# Mutating a helical minibinder against a Listeria DUF771 protein

A phenylalanine sits in a loop of our target, a DUF771 domain-containing protein from Listeria, amid a mix of aromatic, polar and charged side chains. Here we compare variants of an 88-residue minibinder against it, building each mutant on the best so far, the working design. Every structure and every change in binding is computed rather than measured.

Target sequence: MDKNISSRETVTLQIDSIFLERIIREEARALLIAAQEKNKTSNSDGDSKYMTRLEFLKYTNMSWNTIQKEFFFNEDFKPHRTLSNNKWRFDRIEATAYFDKWLETNKKD

Starting binder: SIIMLKIKIKRYLTKIINLKKSSPKALKIKKIAKQIIAIVKKPISEKKLEEILAYAQAVVADAKDDDVDEDELVDSMKAAYDEAKDAV

The two are predicted to dock like this:
């Protein structure tokens, strides 16, 4: 008869709980490592080399959505951006050069 | 690995789901995050999962960035959704 069907659903819910617990422990370890890394790189000397997200938006005159859609996630742009303290930083020389080249290839007549 | 990438994507998107904000746009972002978690349970290549992870990381960074307004955050979330949907 059909009594065995409802026990399958109960087992599925328990598996998801195990995944959640594992994710929480991995996140705590990753946060500890990331905090040590960010403390090491939080020296003020690096800020002039990098643009903030808002500076890059101003330089390109593009919305964040458009930048993400057009090139932010491209493999050849990836080396020119980095995530520091949960904020995007763009290499002032390399990211602007990438954009200038991107603009040339997307010119209209 | 594929399994580790899926775990990382879920971890980042769970941070969005757990945001303390309850505005209509915040609720929309949380709903989309749950939809992406469901999509990444499907078979997806390792390369596509790496791309989705990059989008998930960007959304979390934007959520923590005080210079990113709610409309920009919604847009970042929609971009992650579109990437996940195209990966399947």
């Amino acid at each position: 008869m059909d009594k065995n069907i409802s026990s399958r659903e109960t087992v599925t819910l328990q598996i998801d709980s195990i995944f959640l617990e594992r994710i929480i422990r991995e996140e705590a370890r990753a946060l500890l490592i990331a905090a040590q890394e960010k403390n090491k790189t939080s020296n003020s000397d690096g800020d002039s080399k990098y643009m903030t997200r808002l500076e890059f938006l101003k330089y390109t005159n593009m919305s964040w959505n458009t930048i993400q859609k057009e090139f932010f996630f491209n493999e050849d742009f990836k080396p020119h951006r980095t995530l520091s303290n949960n904020k995007w930083r763009f290499d002032r020389i390399e990211a602007t050069a990438y954009f200038d080249k991107w603009l040339e290839t997307n010119k209209k007549d | 690995s594929i399994i580790m990438l899926k775990i990382k994507i879920k971890r980042y998107l769970t941070k969005i789901i757990n945001l303390k904000k309850s505005s209509p746009k915040a609720l929309k972002i949380k709903k989309i995050a749950k939809q992406i978690i469901a999509i990444v349970k499907k078979p997806i290549s390792e390369k596509k999962l790496e791309e989705i992870l990059a989008y998930a990381q960007a959304v979390v960074a934007d959520a923590k960035d005080d210079d990113v307004d709610e409309d920009e955050l919604v847009d970042s979330m929609k971009a992650a959704y579109d990437e996940a949907k195209d990966a399947v």

## E72W

How does E72W, in binder helix 4, compare with the starting design? Its predicted affinity falls short. An acid gives way to a large aromatic ring, but neither design can be placed reliably on the target, so contacts offer no explanation.

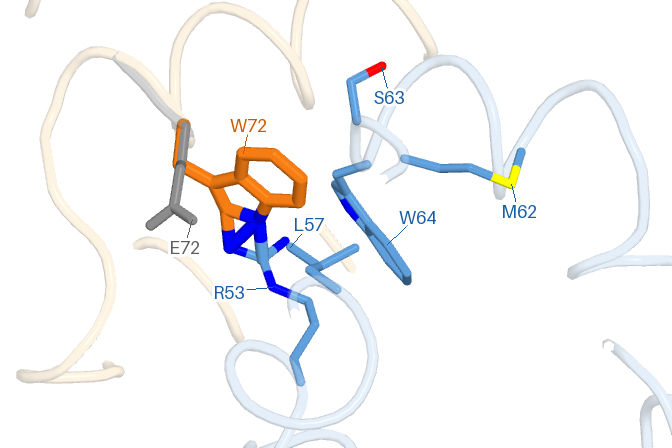
E72W near target R53, L57 and W64, with the old binder overlaid on the new pose, the old side chain gray, the new one orange and target residues blue. Only one of the repeated predictions is pictured each time, with dashes for its possible hydrogen bonds; the discussion ignores those that don't recur across predictions.

## R11N, V68W and D75Q

Do R11N in helix 1, V68W in a loop and D75Q in helix 4 compromise recognition? Yes, predicted recognition suffers. The binder sheds charges and gains bulk, but its placement remains uncertain, and no mutation can be blamed individually.

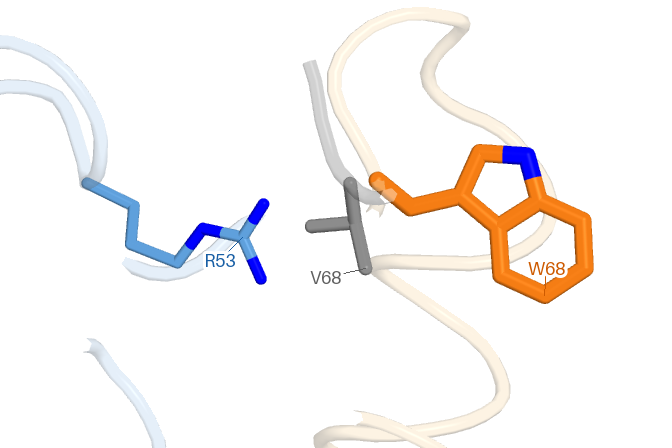
V68W beside target R53, with the old binder overlaid on the new pose.

## D67I

Would the binder hold on more firmly with D67I? No, less firmly, the model predicts. A loop aspartate becomes hydrophobic, again with no dependable pose to interpret.

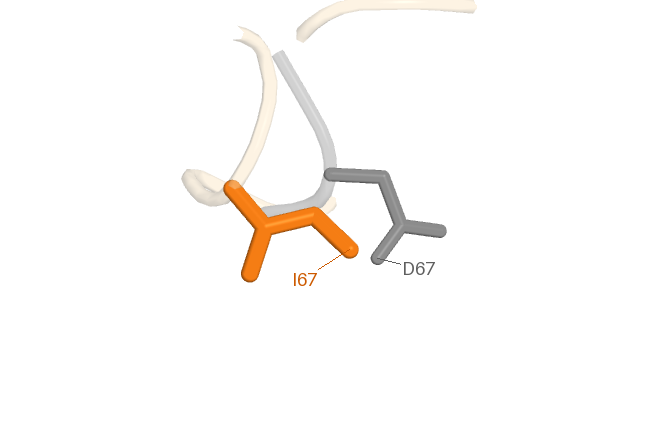
D67I, with the old binder overlaid on the new pose and no target residue near enough to draw.

## A79L

Is A79L, in helix 4, enhancing, neutral or detrimental? Strongly enhancing, by prediction. The binder now has a credible pose, with the leucine resting against target Q68 and K69. Its longer side chain plausibly reaches the carbon-rich stems of these polar residues where alanine cannot. A79L enters the working design.

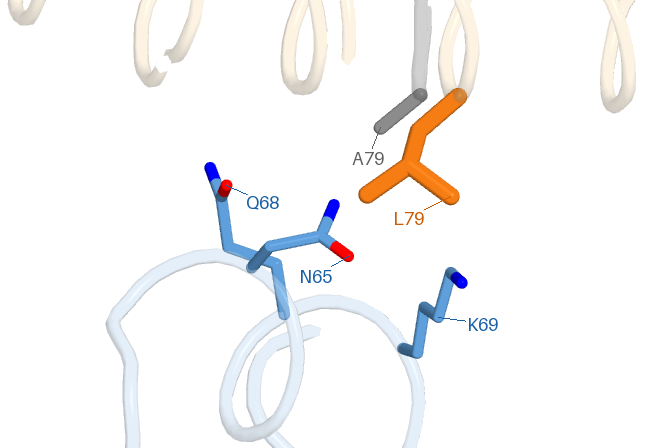
A79L with target N65, Q68 and K69.

## Y55F

Does Y55F, in helix 3, raise binding? It doesn't; it lowers predicted binding. Both rings lie against target F73, the loop phenylalanine, so the contacts don't reveal why losing the hydroxyl matters.

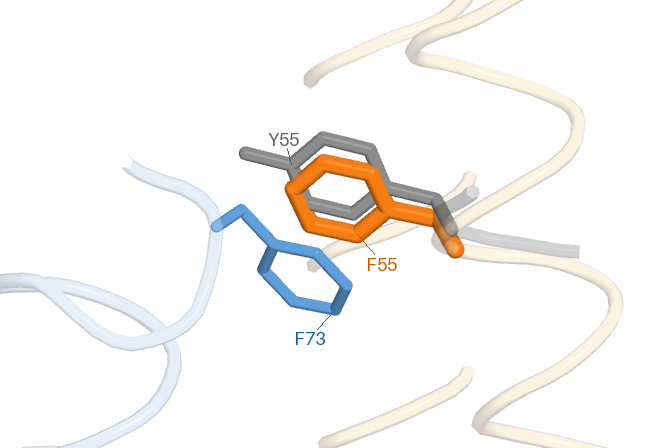
Y55F beside target F73.

## A58Y

How does A58Y, also in helix 3, measure up to the working design? It falls far short in predicted affinity. The alanine nestles against target F73, whereas the tyrosine mutant has no reliable pose. The ring is probably too large for the space.

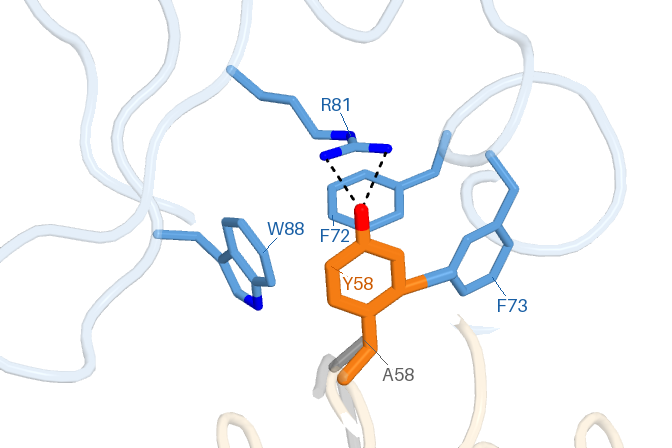
A58Y among target F72, F73, R81 and W88.

## A54D

Does A54D, in helix 3, compromise recognition? No, predicted recognition improves greatly. Aspartate keeps alanine's contact with target F73 and adds salt bridges to K78, on a target helix, and R81, on a strand. Matching this positive patch without giving up packing likely explains the gain. A54D joins A79L in the working design.

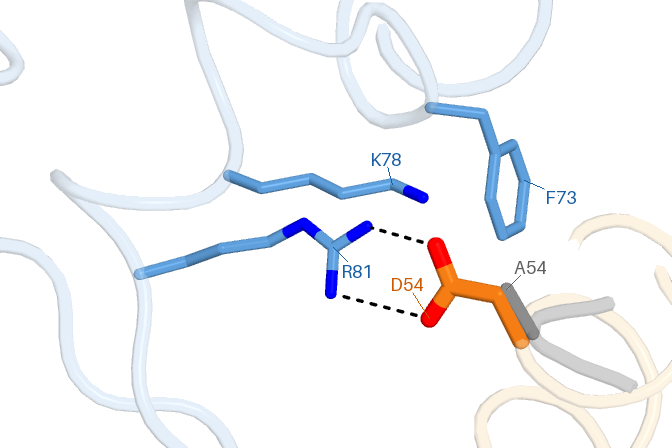
A54D with target F73, K78 and R81.

## K64V, V68A and D75E

Would K64V, V68A and D75E together give a firmer hold? No, the modelled hold is far weaker. Binder position 64, in helix 3, still meets target N86, and position 75 still meets target N65, but the shortened loop residue 68 loses target R53.

Nearby, binder D65 leaves target K87, and binder D67 loses both its backbone hydrogen bond with R53 and its contact with L54. Binder S76 gains a hydrogen bond to target N65. A loosened loop may be the cost, though the mutations' effects can't be separated.

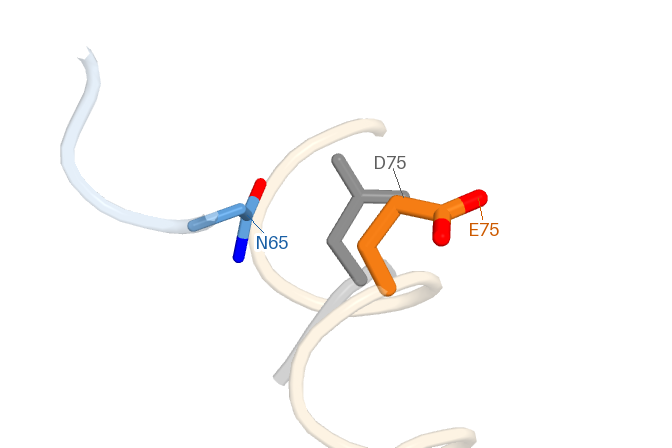
D75E beside target N65.

## S76Y

Is S76Y, in helix 4, helpful, neutral or harmful to affinity? Very harmful, by prediction. Serine hydrogen-bonds to target Q68, while the tyrosine mutant cannot be placed with confidence. Tyrosine also has a hydroxyl, but carries it on a long, rigid side chain that presumably fits poorly.

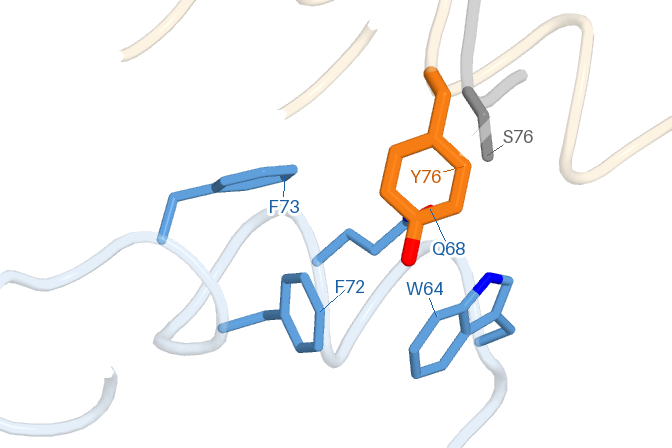
S76Y overlaid on the earlier pose, with target W64, Q68, F72 and F73.

## D65Y

Does the loop mutation D65Y strengthen binding? It doesn't; computed binding drops. Aspartate forms a salt bridge with target R53 and touches K87. Tyrosine lies against R53, K87 and W88 and hydrogen-bonds to the W88 backbone, but cannot pair charges.

Other binder residues adjust. D67 trades its backbone bond with target R53 and its L54 contact for an R53 salt bridge, and V68 loses R53. Binder D62 gains a hydrogen bond to target Q68, and binder E72 meets N65. The new arrangement apparently fails to repay what it displaces.

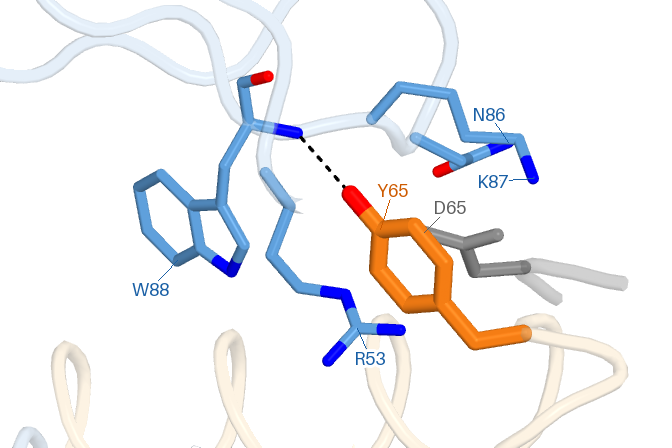
D65Y with target R53, N86, K87 and W88.

## D54A, E72D and S76I

How does the mutant with D54A, E72D and S76I compare with the working design? Its expected affinity is far lower. Beforehand, binder D54 pairs with target K78 and R81, binder E72 with R53, and binder S76 with Q68; afterward, no trustworthy pose remains. Undoing A54D probably hurts, but the helix 4 mutations may contribute too.

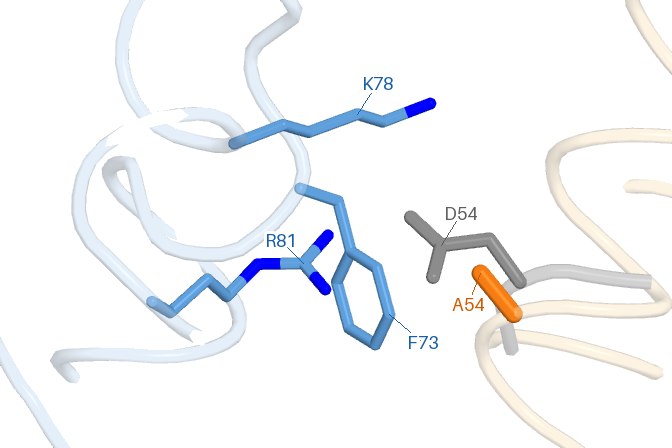
D54A overlaid on the earlier pose, with target F73, K78 and R81.

## A58N

Does A58N impair recognition? No, predicted recognition is essentially unaffected. Asparagine keeps alanine's contact with target F73, reaches F72, and hydrogen-bonds to Q68 and W88. The cost of stripping water from its amide may offset those gains. The working design stays as it is.

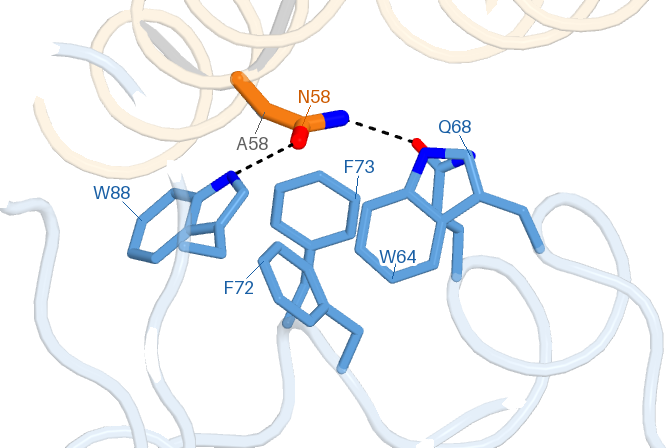
A58N among target W64, Q68, F72, F73 and W88, with the old binder overlaid on the new pose.

## Y12Q, A58N and D75N

Would Y12Q, A58N and D75N together hold the target more firmly? Yes, more firmly, the model predicts. Position 12, in helix 1, has no lasting target contact before or after. Binder N58 again hydrogen-bonds to target Q68 and W88, and fits against F72, F73 and W88. Binder N75 keeps aspartate's contact with target N65 and adds a hydrogen bond to it.

Elsewhere, binder E51 gains a salt bridge to target K78, binder D65 leaves K87, and binder V68 and E72 lose R53. Since A58N alone is neutral, the benefit seems to need at least one of its companions. All three enter the working design.

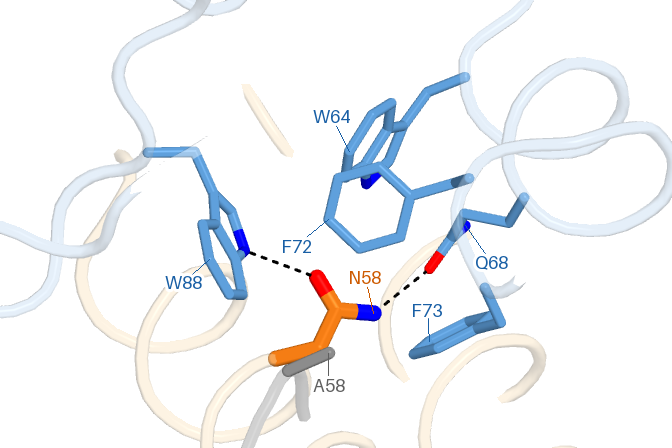
A58N among target W64, Q68, F72, F73 and W88.

## Y55R, A61N and K64D

Are Y55R, A61N and K64D, all in helix 3, enhancing, neutral or detrimental together? Severely detrimental, by prediction. Position 55 still touches target F73. Position 61 goes from grazing target L83, N86 and W88 to resting on L83, and position 64 swaps packing against N86 for a hydrogen bond.

Binder D66 and D67 gain salt bridges to target K87, and binder V68 regains R53. However, binder E51 loses K78, while also escaping the like-charged target E75, and binder D54 loses R81. Weaker pairing with that positive patch may matter, though no single mutation is isolated.

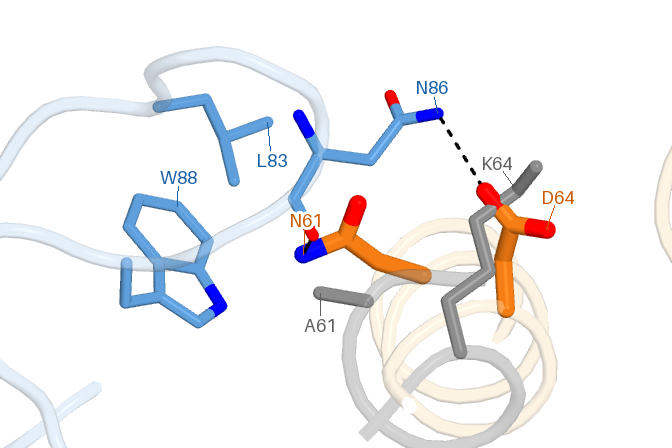
A61N and K64D with target L83, N86 and W88.

## N75T

Does N75T, in helix 4, raise binding? It doesn't; predicted binding is about flat. Threonine touches target N65 without asparagine's hydrogen bond, and binder S76 loses its bond to target Q68. Neither bond, then, appears essential. The working design keeps N75.

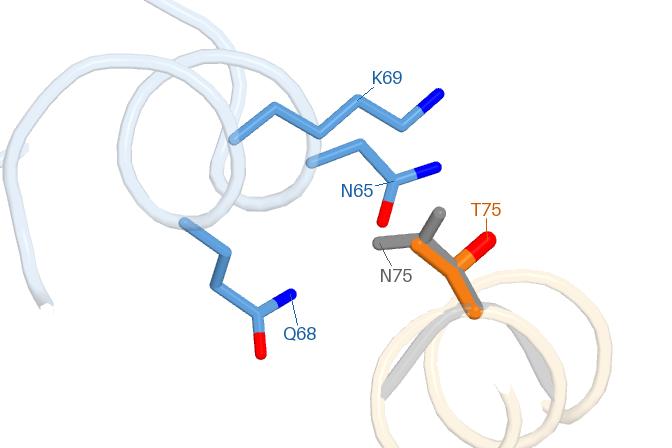
N75T with target N65, Q68 and K69, the old binder overlaid on the new pose.

## N58W

How does N58W fare against the working design? It falls far short in modelled affinity. Asparagine fits among target Q68, F72, F73 and W88, but tryptophan leaves the binder without a convincing pose. As with tyrosine here, crowding is the likely cause: an aromatic neighborhood need not have room for another ring.

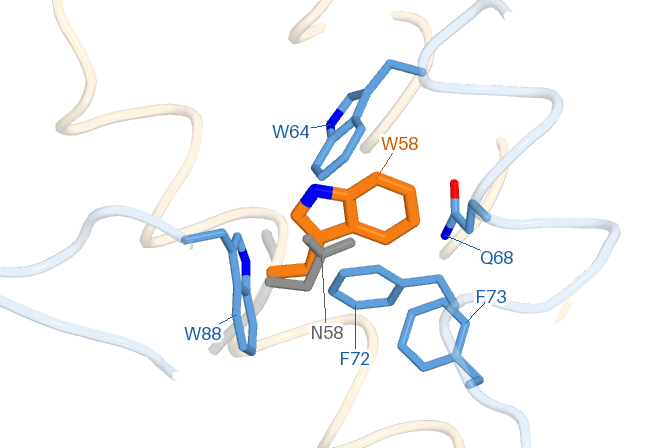
N58W among target W64, Q68, F72, F73 and W88.

## A61L, D62Y and S76I

Do A61L and D62Y in helix 3, with S76I in helix 4, compromise recognition? Yes, predicted recognition suffers badly. In the working design, A61 skims target L83, N86 and W88, binder D62 touches and hydrogen-bonds to W64, and binder S76 bonds to Q68. The mutant's placement is unresolved. All three side chains grow, suggesting crowding without showing where.

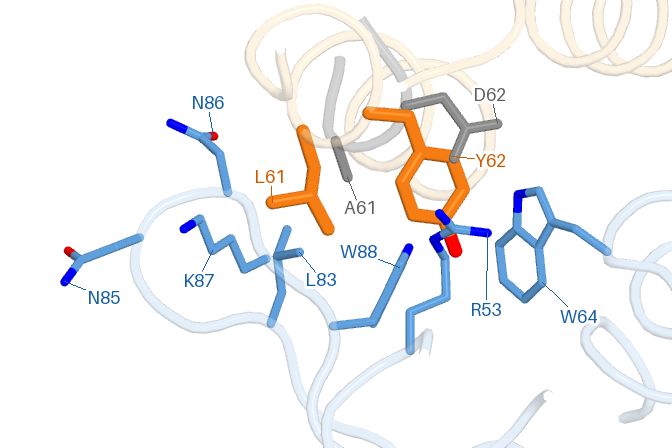
A61L and D62Y overlaid on the earlier pose, with target residues including W64, L83, N86 and W88.

## The resulting design

The best design carries Y12Q, A54D, A58N, D75N and A79L. It is predicted to bind far better than the start, through a confidently modelled interface.

Final binder: SIIMLKIKIKRQLTKIINLKKSSPKALKIKKIAKQIIAIVKKPISEKKLEEILDYAQNVVADAKDDDVDEDELVNSMKLAYDEAKDAV

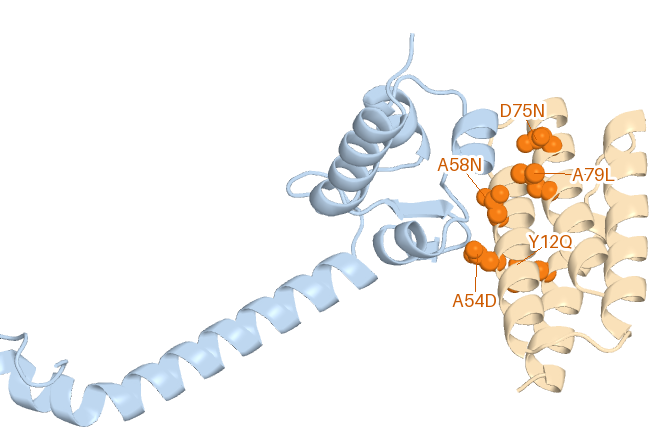
The final complex, with the target pale blue, the binder pale orange and side chains that differ from the start as orange spheres.

## What this target wants

The predictions favor an interface built from binder helices 3 and 4 and the loop between them. The clearest preferences are leucine at 79, against target Q68, and aspartate at 54, facing target K78 and R81. Beside target F73, they favor tyrosine over phenylalanine at 55, and a compact alanine or asparagine at 58.

In the loop, aspartate at 65, paired with target R53, is preferred to tyrosine. Position 75 accepts asparagine or threonine against target N65, and serine suits 76, beside Q68. Binder D62, K64 and D67 meet target W64, N86 and L54 respectively, though the value of those contacts is less certain.

The predictions argue against large rings at 58, bulk at 76, and trading away the acids at 54 and 65, even for a side chain that touches more of the target.